Scientist: A phenylalanine on a helix stands out at this site on the target, Negative regulator of transcription. The binder is a nanobody, and both chains are numbered sequentially, with no antibody scheme.

The target sequence is: MCSNEKARDWHRADVIAGLKKRKLSLSALSRQFGYAPTTLANALERHWPKGEQIIANALETKPEVIWPSRYQAGE

The starting nanobody is: EVQLVESGGGLVQPGGSLTLSCAASGFSVRNHIMAWYRQAPGKKRELVAFILLDGSEEYMDSVKGRFTISRDNAKNSVYLQMNSLRAEDTAVYYCAALIPSLPGYSWGQGTLVTVSS

Here is the predicted structure of the unmutated complex.
């Protein structure tokens, strides 16, 4: 019996910690990609494919690994 | 070993065009966000454009409508088409593969673009 796919999404704290282990932060990445410092954090709150790709690339993985619930047909 | 080799820079008149090329080796450009940066004399290196894995492009406002980034996965290369060049575009241009965990990687010596009469 499959559980709720949102339960398999990385917690936002794990995303932030993963970036910090690589000496990064959401604000640093946001500025690196030409956005305002707070913009990239929006990807933690809602489905935004461009921001998700930026975060996943920095974590050396794919967006569907971090947010499985966002990359499935329906919820 | 990861290598990025920029080429295509030169002297060009205002309003002119240049195409910069970036040949990549040691990794596939299709698997990474690829970007162009530039550094003008006396200024910090700044992002110019990037291309995402899904092919989406983003540009800084000052180059929007004038510059186009593209990727050729078969040639493992990235390009920057620069049109309507202005003196303010004078800089060394660097190609980068954005793997942020590798400080200092991946933008070799750059290619100089000079826009002058």
């Amino acid at each position: 019996m499959c559980s709720n796919e949102k339960a398999r999404d990385w917690h936002r704290a794990d995303v932030i910690a993963g970036l910090k282990k690589r000496k990064l932060s959401l604000s640093a990445l946001s500025r690196q990609f030409g956005y305002a410092p707070t913009t990239l954090a929006n990807a933690l709150e809602r489905h935004w494919p461009k921001g998700e790709q930026i975060i996943a690339n920095a974590l050396e993985t794919k967006p569907e690994v971090i947010w499985p619930s966002r990359y499935q047909a329906g919820e | 070993e990861v290598q990025l080799v920029e080429s295509g820079g030169g002297l060009v008149q205002p309003g002119g065009s240049l195409t910069l090329s970036c040949a990549a080796s040691g990794f596939s450009v299709r698997n990474h966000i690829m970007a162009w940066y530039r550094q003008a004399p006396g200024k910090k290196r700044e992002l110019v454009a990037f291309i995402l894995l899904d092919g989406s492009e983003e540009y800084m406002d000052s180059v929007k409508g004038r510059f186009t980034i593209s990727r050729d996965n078969a040639k493992n290369s990235v390009y920057l088409q620069m049109n309507s060049l202005r003196a303010e575009d004078t800089a060394v241009y660097y190609c980068a593969a954005l793997i942020p965990s590798l400080p200092g990687y991946s933008w070799g010596q750059g290619t100089l673009v000079t826009v002058s009469s």

What surrounds that phenylalanine?

Colleague: Target F33 is covered by binder I33, L47, F50 and L98. Nearby, the binder's CDR2 loop meets target K50 and Q53, while CDR3 reaches target N57, A58 and E60. All structures and outcomes here are computed, with no experiment behind them. Each trial is compared with the reference, the best design so far.

Scientist: Frankly, is H32→Q/L53→S bad news for binding?

Colleague: Yes, predicted binding suffers. In the reference, binder H32 in CDR1 has no stable contact, and binder L53 in CDR2 makes a backbone hydrogen bond to target Q53. The variant has no reliable placement on the target, and the two substitutions can't be judged separately.

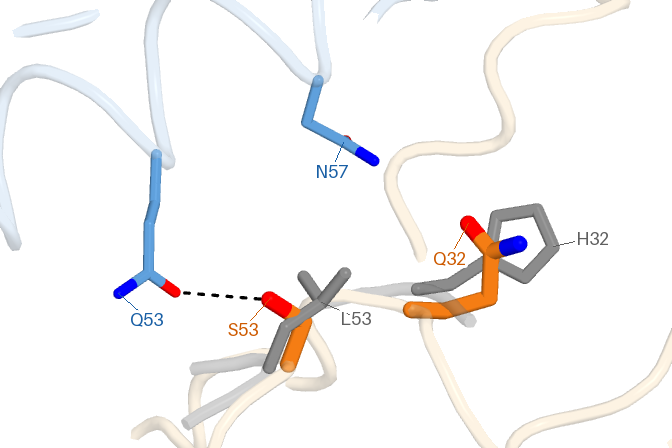
Binder H32→Q/L53→S near target Q53 and N57, with old side chains gray, new ones orange and target residues blue. The close-ups each come from a single predicted structure, whose polar contacts are dashed; some don't hold up in repeat predictions, and the text doesn't count them.

Scientist: Does D54→H do anything to binding at all?

Colleague: Yes, it is predicted to weaken it. Binder D54, in CDR2, rests against target Q53 and hydrogen-bonds to it through both backbone and side chain. Histidine's contacts are uncertain, but its larger ring may not reproduce the geometry of a short carboxylate.

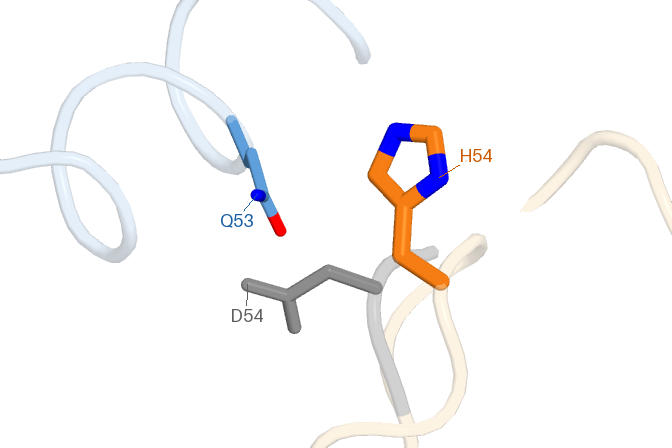
Binder D54→H beside target Q53.

Scientist: Would you label E58→R a gain, a loss or neutral?

Colleague: A predicted loss. Binder E58 in CDR2 forms a salt bridge with target K50. The variant can't be positioned with confidence, but reversing the charge plausibly turns that attraction into repulsion.

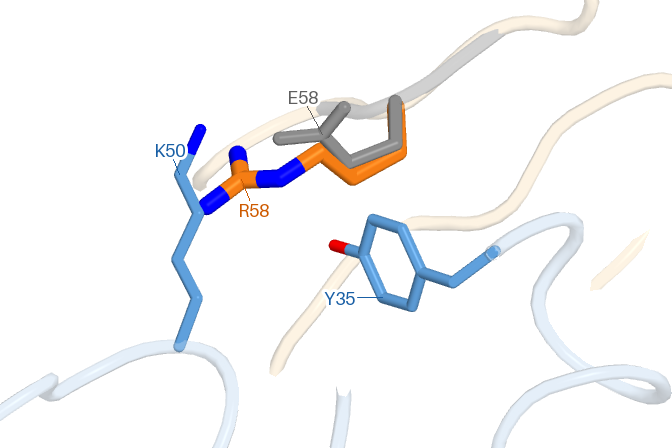
Binder E58→R overlaid on the reference pose, with target Y35 and K50.

Scientist: Any binding benefit from S101→T?

Colleague: No benefit and no harm, as modelled. Binder S101 in CDR3 hydrogen-bonds to target E60. Threonine keeps a hydroxyl yet only grazes that glutamate, while binder P100 gains packing against it. Those changes may offset each other, and the reference keeps serine.

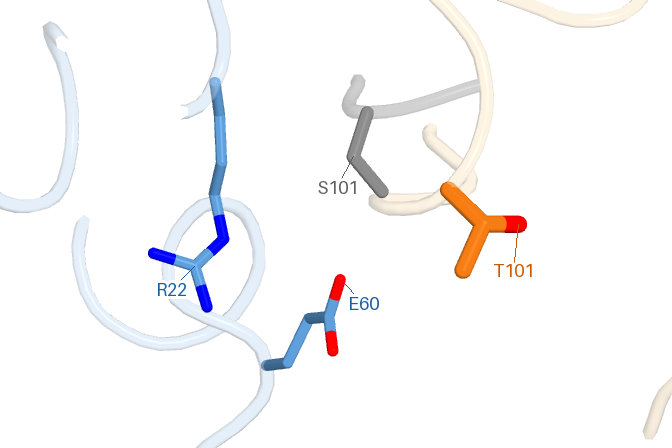
Binder S101→T with target R22 and E60.

Scientist: True or false: the L53→T variant and the reference bind about equally.

Colleague: False; the variant is predicted to bind worse, and its pose is unsettled. Binder L53's link to target Q53 is a backbone hydrogen bond, which threonine could in principle keep, so the contacts don't explain this. Perhaps a smaller polar residue supports the loop's shape less well.

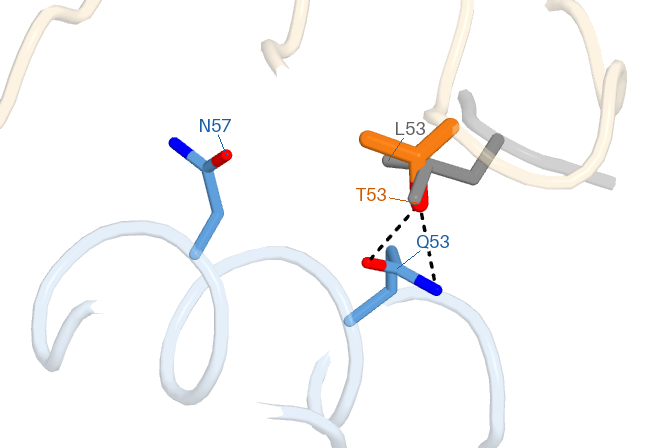
Binder L53→T near target Q53 and N57.

Scientist: If I drop L52→T/E58→F from the panel, do I miss a better binder?

Colleague: No, expected binding declines. In CDR2, binder L52 lies against target K50 and Q53, and binder E58 pairs with that lysine. Threonine offers less nonpolar surface and phenylalanine has no charge. Either could matter, and there is no dependable pose to consult.

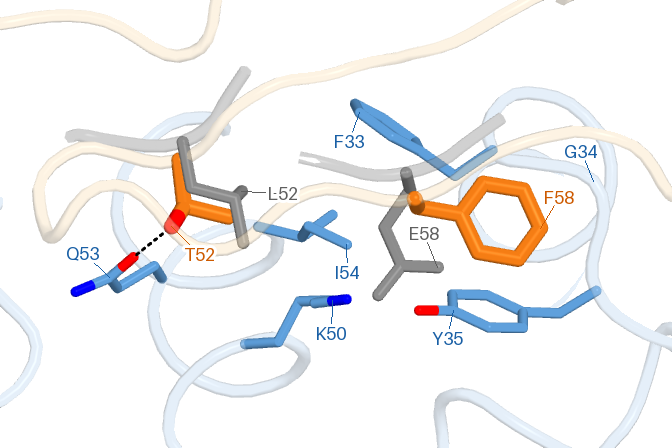
Binder L52→T/E58→F among target F33, Y35, K50, Q53 and I54.

Scientist: Is I99→K bad news for binding?

Colleague: No, the prediction is neutral. Binder I99 in CDR3 has no lasting contact, and lysine only brushes target N57. Being so little involved may let this position accept a charge. The reference retains isoleucine.

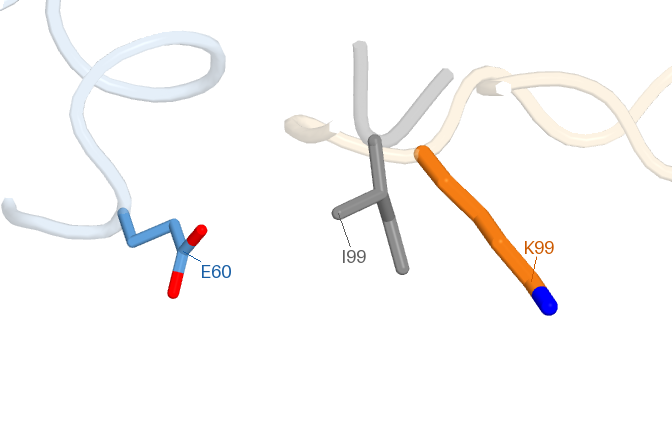
Binder I99→K with target E60.

Scientist: Does D54→W/S101→K change binding at all?

Colleague: Yes, modelled binding weakens. Tryptophan replaces the binder aspartate that bonds to target Q53, and lysine replaces the serine that bonds to target E60. The new contacts are unclear. Given the histidine result, I suspect the bulky ring at binder position 54, but this trial can't assign blame.

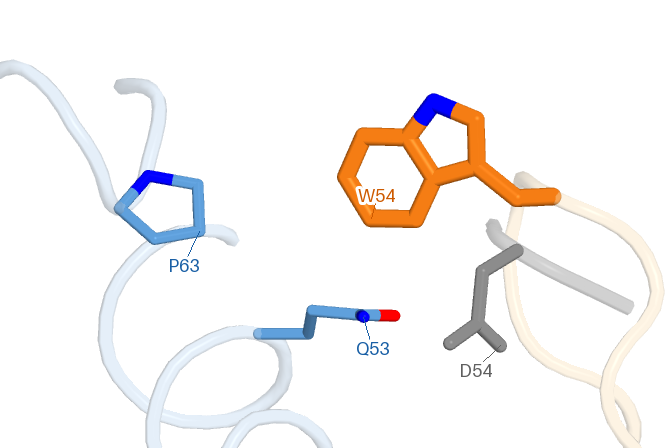
Binder D54→W near target Q53 and P63.

Scientist: Gain, loss or neutral for I33→Y?

Colleague: A computed loss. Binder I33 in CDR1 nestles among target F33, I54 and N57. The variant has no trustworthy pose, but a space that suits a compact aliphatic side chain may be too tight for tyrosine.

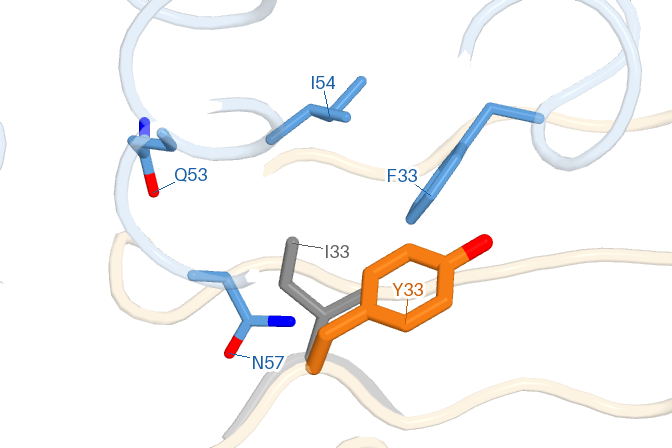
Binder I33→Y overlaid on the reference pose, with target F33, Q53, I54 and N57.

Scientist: Is there any benefit from D54→P?

Colleague: None; it's a predicted liability. Proline lacks both the carboxylate and the backbone NH of aspartate, so it probably can't maintain the hydrogen bonding to target Q53. It may also distort CDR2, though how this variant sits remains unresolved.

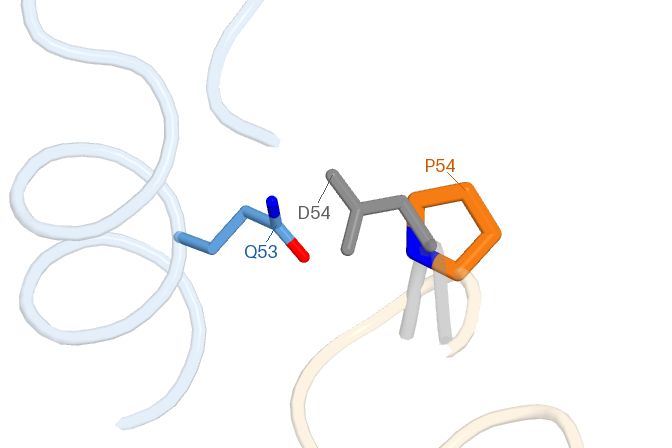
Binder D54→P overlaid on the reference pose, with target Q53.

Scientist: Suppose I claim that F50→M leaves binding about the same. True or false?

Colleague: False; predicted binding is worse. Binder F50 in CDR2 presses against target F33 and I54. Methionine is also hydrophobic, yet gives no convincing pose, which suggests that the flat, rigid ring matters beyond its greasiness.

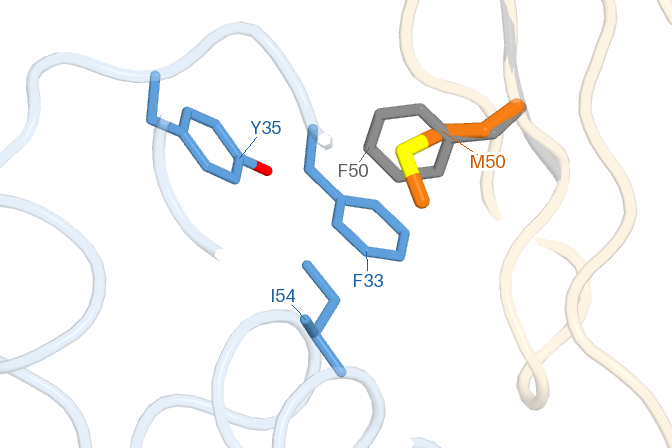
Binder F50→M overlaid on the reference pose, with target F33, Y35 and I54.

Scientist: Would leaving out L53→Q/S56→Y cost me a better binder?

Colleague: No, binding is expected to fall. Both sit in CDR2, where binder L53 has its backbone bond to target Q53 and binder S56 just skims target K50. Neither new side chain can be placed reliably. The result matches the other polar replacements of that leucine, although the tyrosine could contribute.

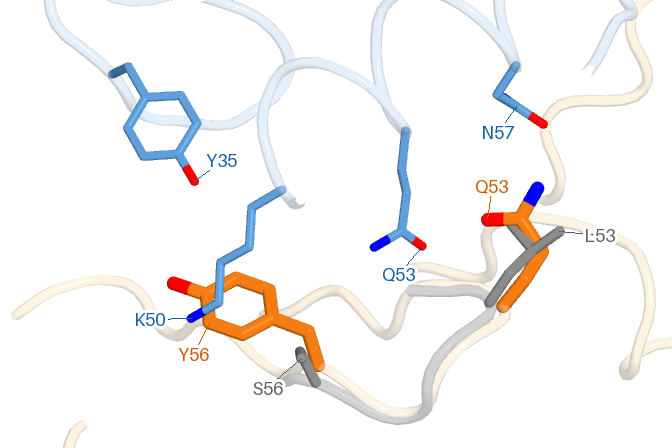
Binder L53→Q/S56→Y overlaid on the reference pose, with target Y35, K50, Q53 and N57.

Scientist: Plainly, is L98→Y bad news for binding?

Colleague: No, good news: predicted binding rises, and this variant becomes the reference. Binder L98 in CDR3 leans on target F33 and makes a backbone hydrogen bond to target N57. Tyrosine packs against both without that bond, and binder P100 gains contact with target E60. The broader aromatic surface may cover this patch better than leucine does.

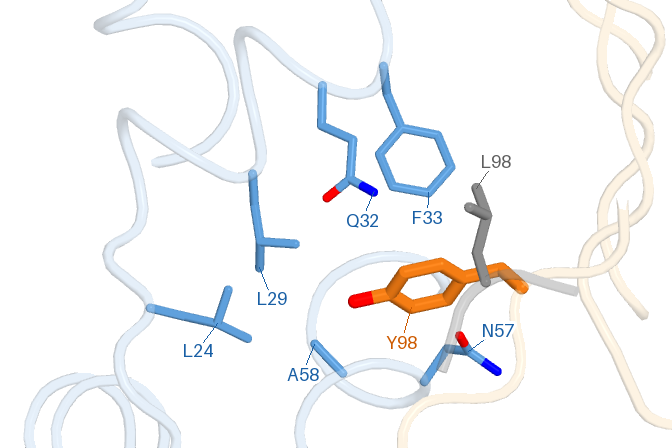
Binder L98→Y among target L24, L29, Q32, F33, N57 and A58.

Scientist: Does F50→N have any effect on binding?

Colleague: Yes, it is predicted to weaken it greatly. In the current reference, binder F50 contacts target F33, Y35 and I54. No credible pose emerges with asparagine, which is small and polar and probably leaves that hydrophobic patch poorly covered. Like methionine, it lacks the ring.

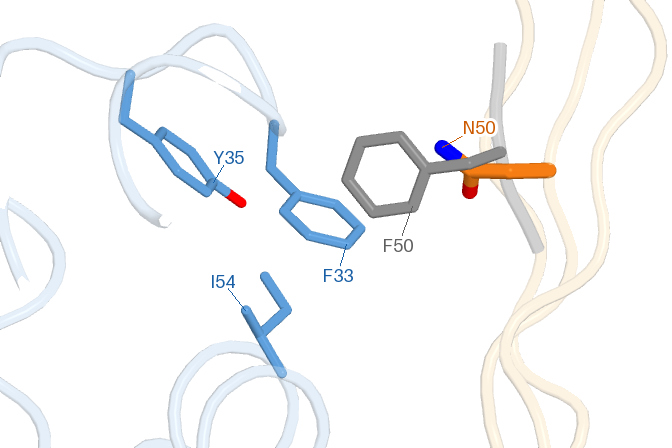
Binder F50→N with target F33, Y35 and I54.

Scientist: How would you label E57→T/S101→K: gain, loss or neutral?

Colleague: A predicted gain, and both substitutions join Y98 in the reference. Binder position 57 in CDR2 keeps its backbone hydrogen bond to target K50. Binder S101 has only a glancing contact with target E60 by this stage, whereas lysine packs against it. Binder P100 loses its contact with target A58.

A positive side chain beside a glutamate is a plausible help, but neither substitution is tried alone. The same lysine also appears in the weaker D54→W/S101→K variant, so it doesn't ensure a gain.

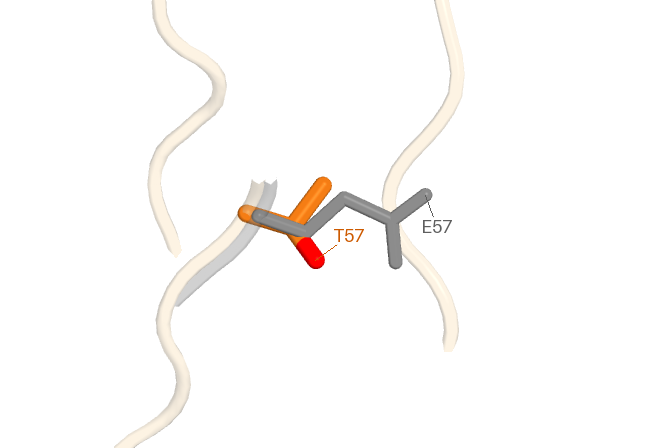
Binder E57→T, with no target residue close enough to be drawn.

Scientist: Any binding benefit from Y105→W?

Colleague: Yes, a large predicted benefit, and it becomes the reference. Binder Y105 in CDR3 hardly reaches target F33. Tryptophan packs against that ring and hydrogen-bonds to the backbone of target Q32. Binder Y98 also gains a hydrogen bond to target Q32, while binder K101 stops packing against target E60. The indole seems to suit this spot by combining a wide nonpolar face with an NH donor.

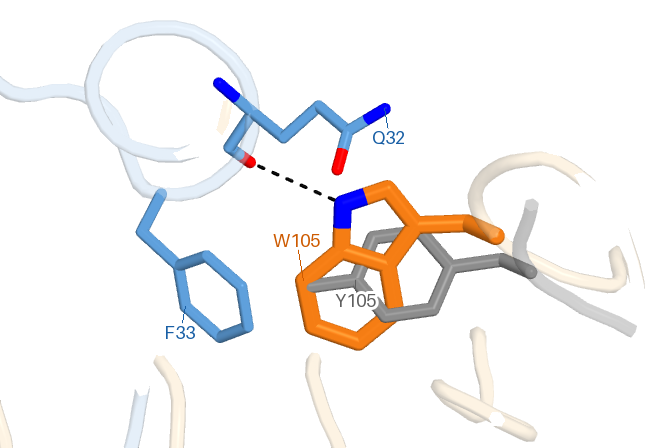
Binder Y105→W beside target Q32 and F33.

Scientist: Which design comes out best overall?

Colleague: The one carrying E57→T/L98→Y/S101→K/Y105→W. It is predicted to bind far better than the start, and its interface is modelled with confidence.

Its sequence is: EVQLVESGGGLVQPGGSLTLSCAASGFSVRNHIMAWYRQAPGKKRELVAFILLDGSTEYMDSVKGRFTISRDNAKNSVYLQMNSLRAEDTAVYYCAAYIPKLPGWSWGQGTLVTVSS

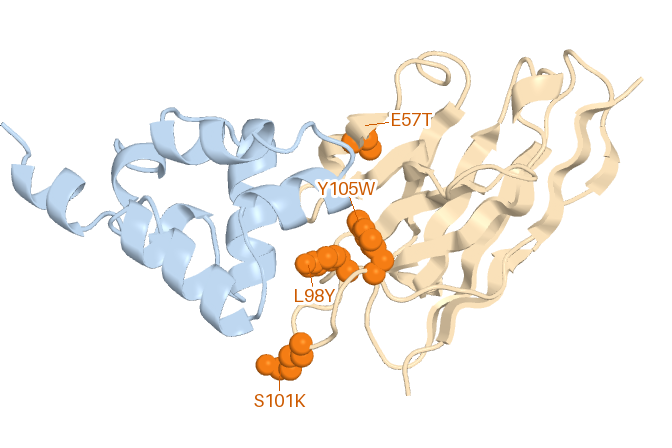
The whole final complex, with the target pale blue, the binder pale orange and side chains that differ from the start as orange spheres.

Scientist: So what does this target want from a binder?

Colleague: The predictions favor a hydrophobic enclosure around target F33, built from aliphatic side chains at binder I33 and framework L47 and aromatic ones at binder F50, Y98 and W105. The CDR3 rings also supply hydrogen bonds to target Q32, as does binder framework Y37, and binder Y98 extends to target L29 and A58.

Around that core, they favor matched polar partners: binder D54 for target Q53, and binder E58 for target K50, with binder L52 packing alongside. Binder K101 forms a salt bridge with target E60 in the final model, though its gain is seen only together with binder T57.

They argue against losing the ring at binder position 50, putting tyrosine at 33, making 53 polar, placing a bulky ring or proline at 54, or reversing the charge at 58. Larger aromatics are favored specifically at binder 98 and 105, where they can both cover target F33 and hydrogen-bond beside it.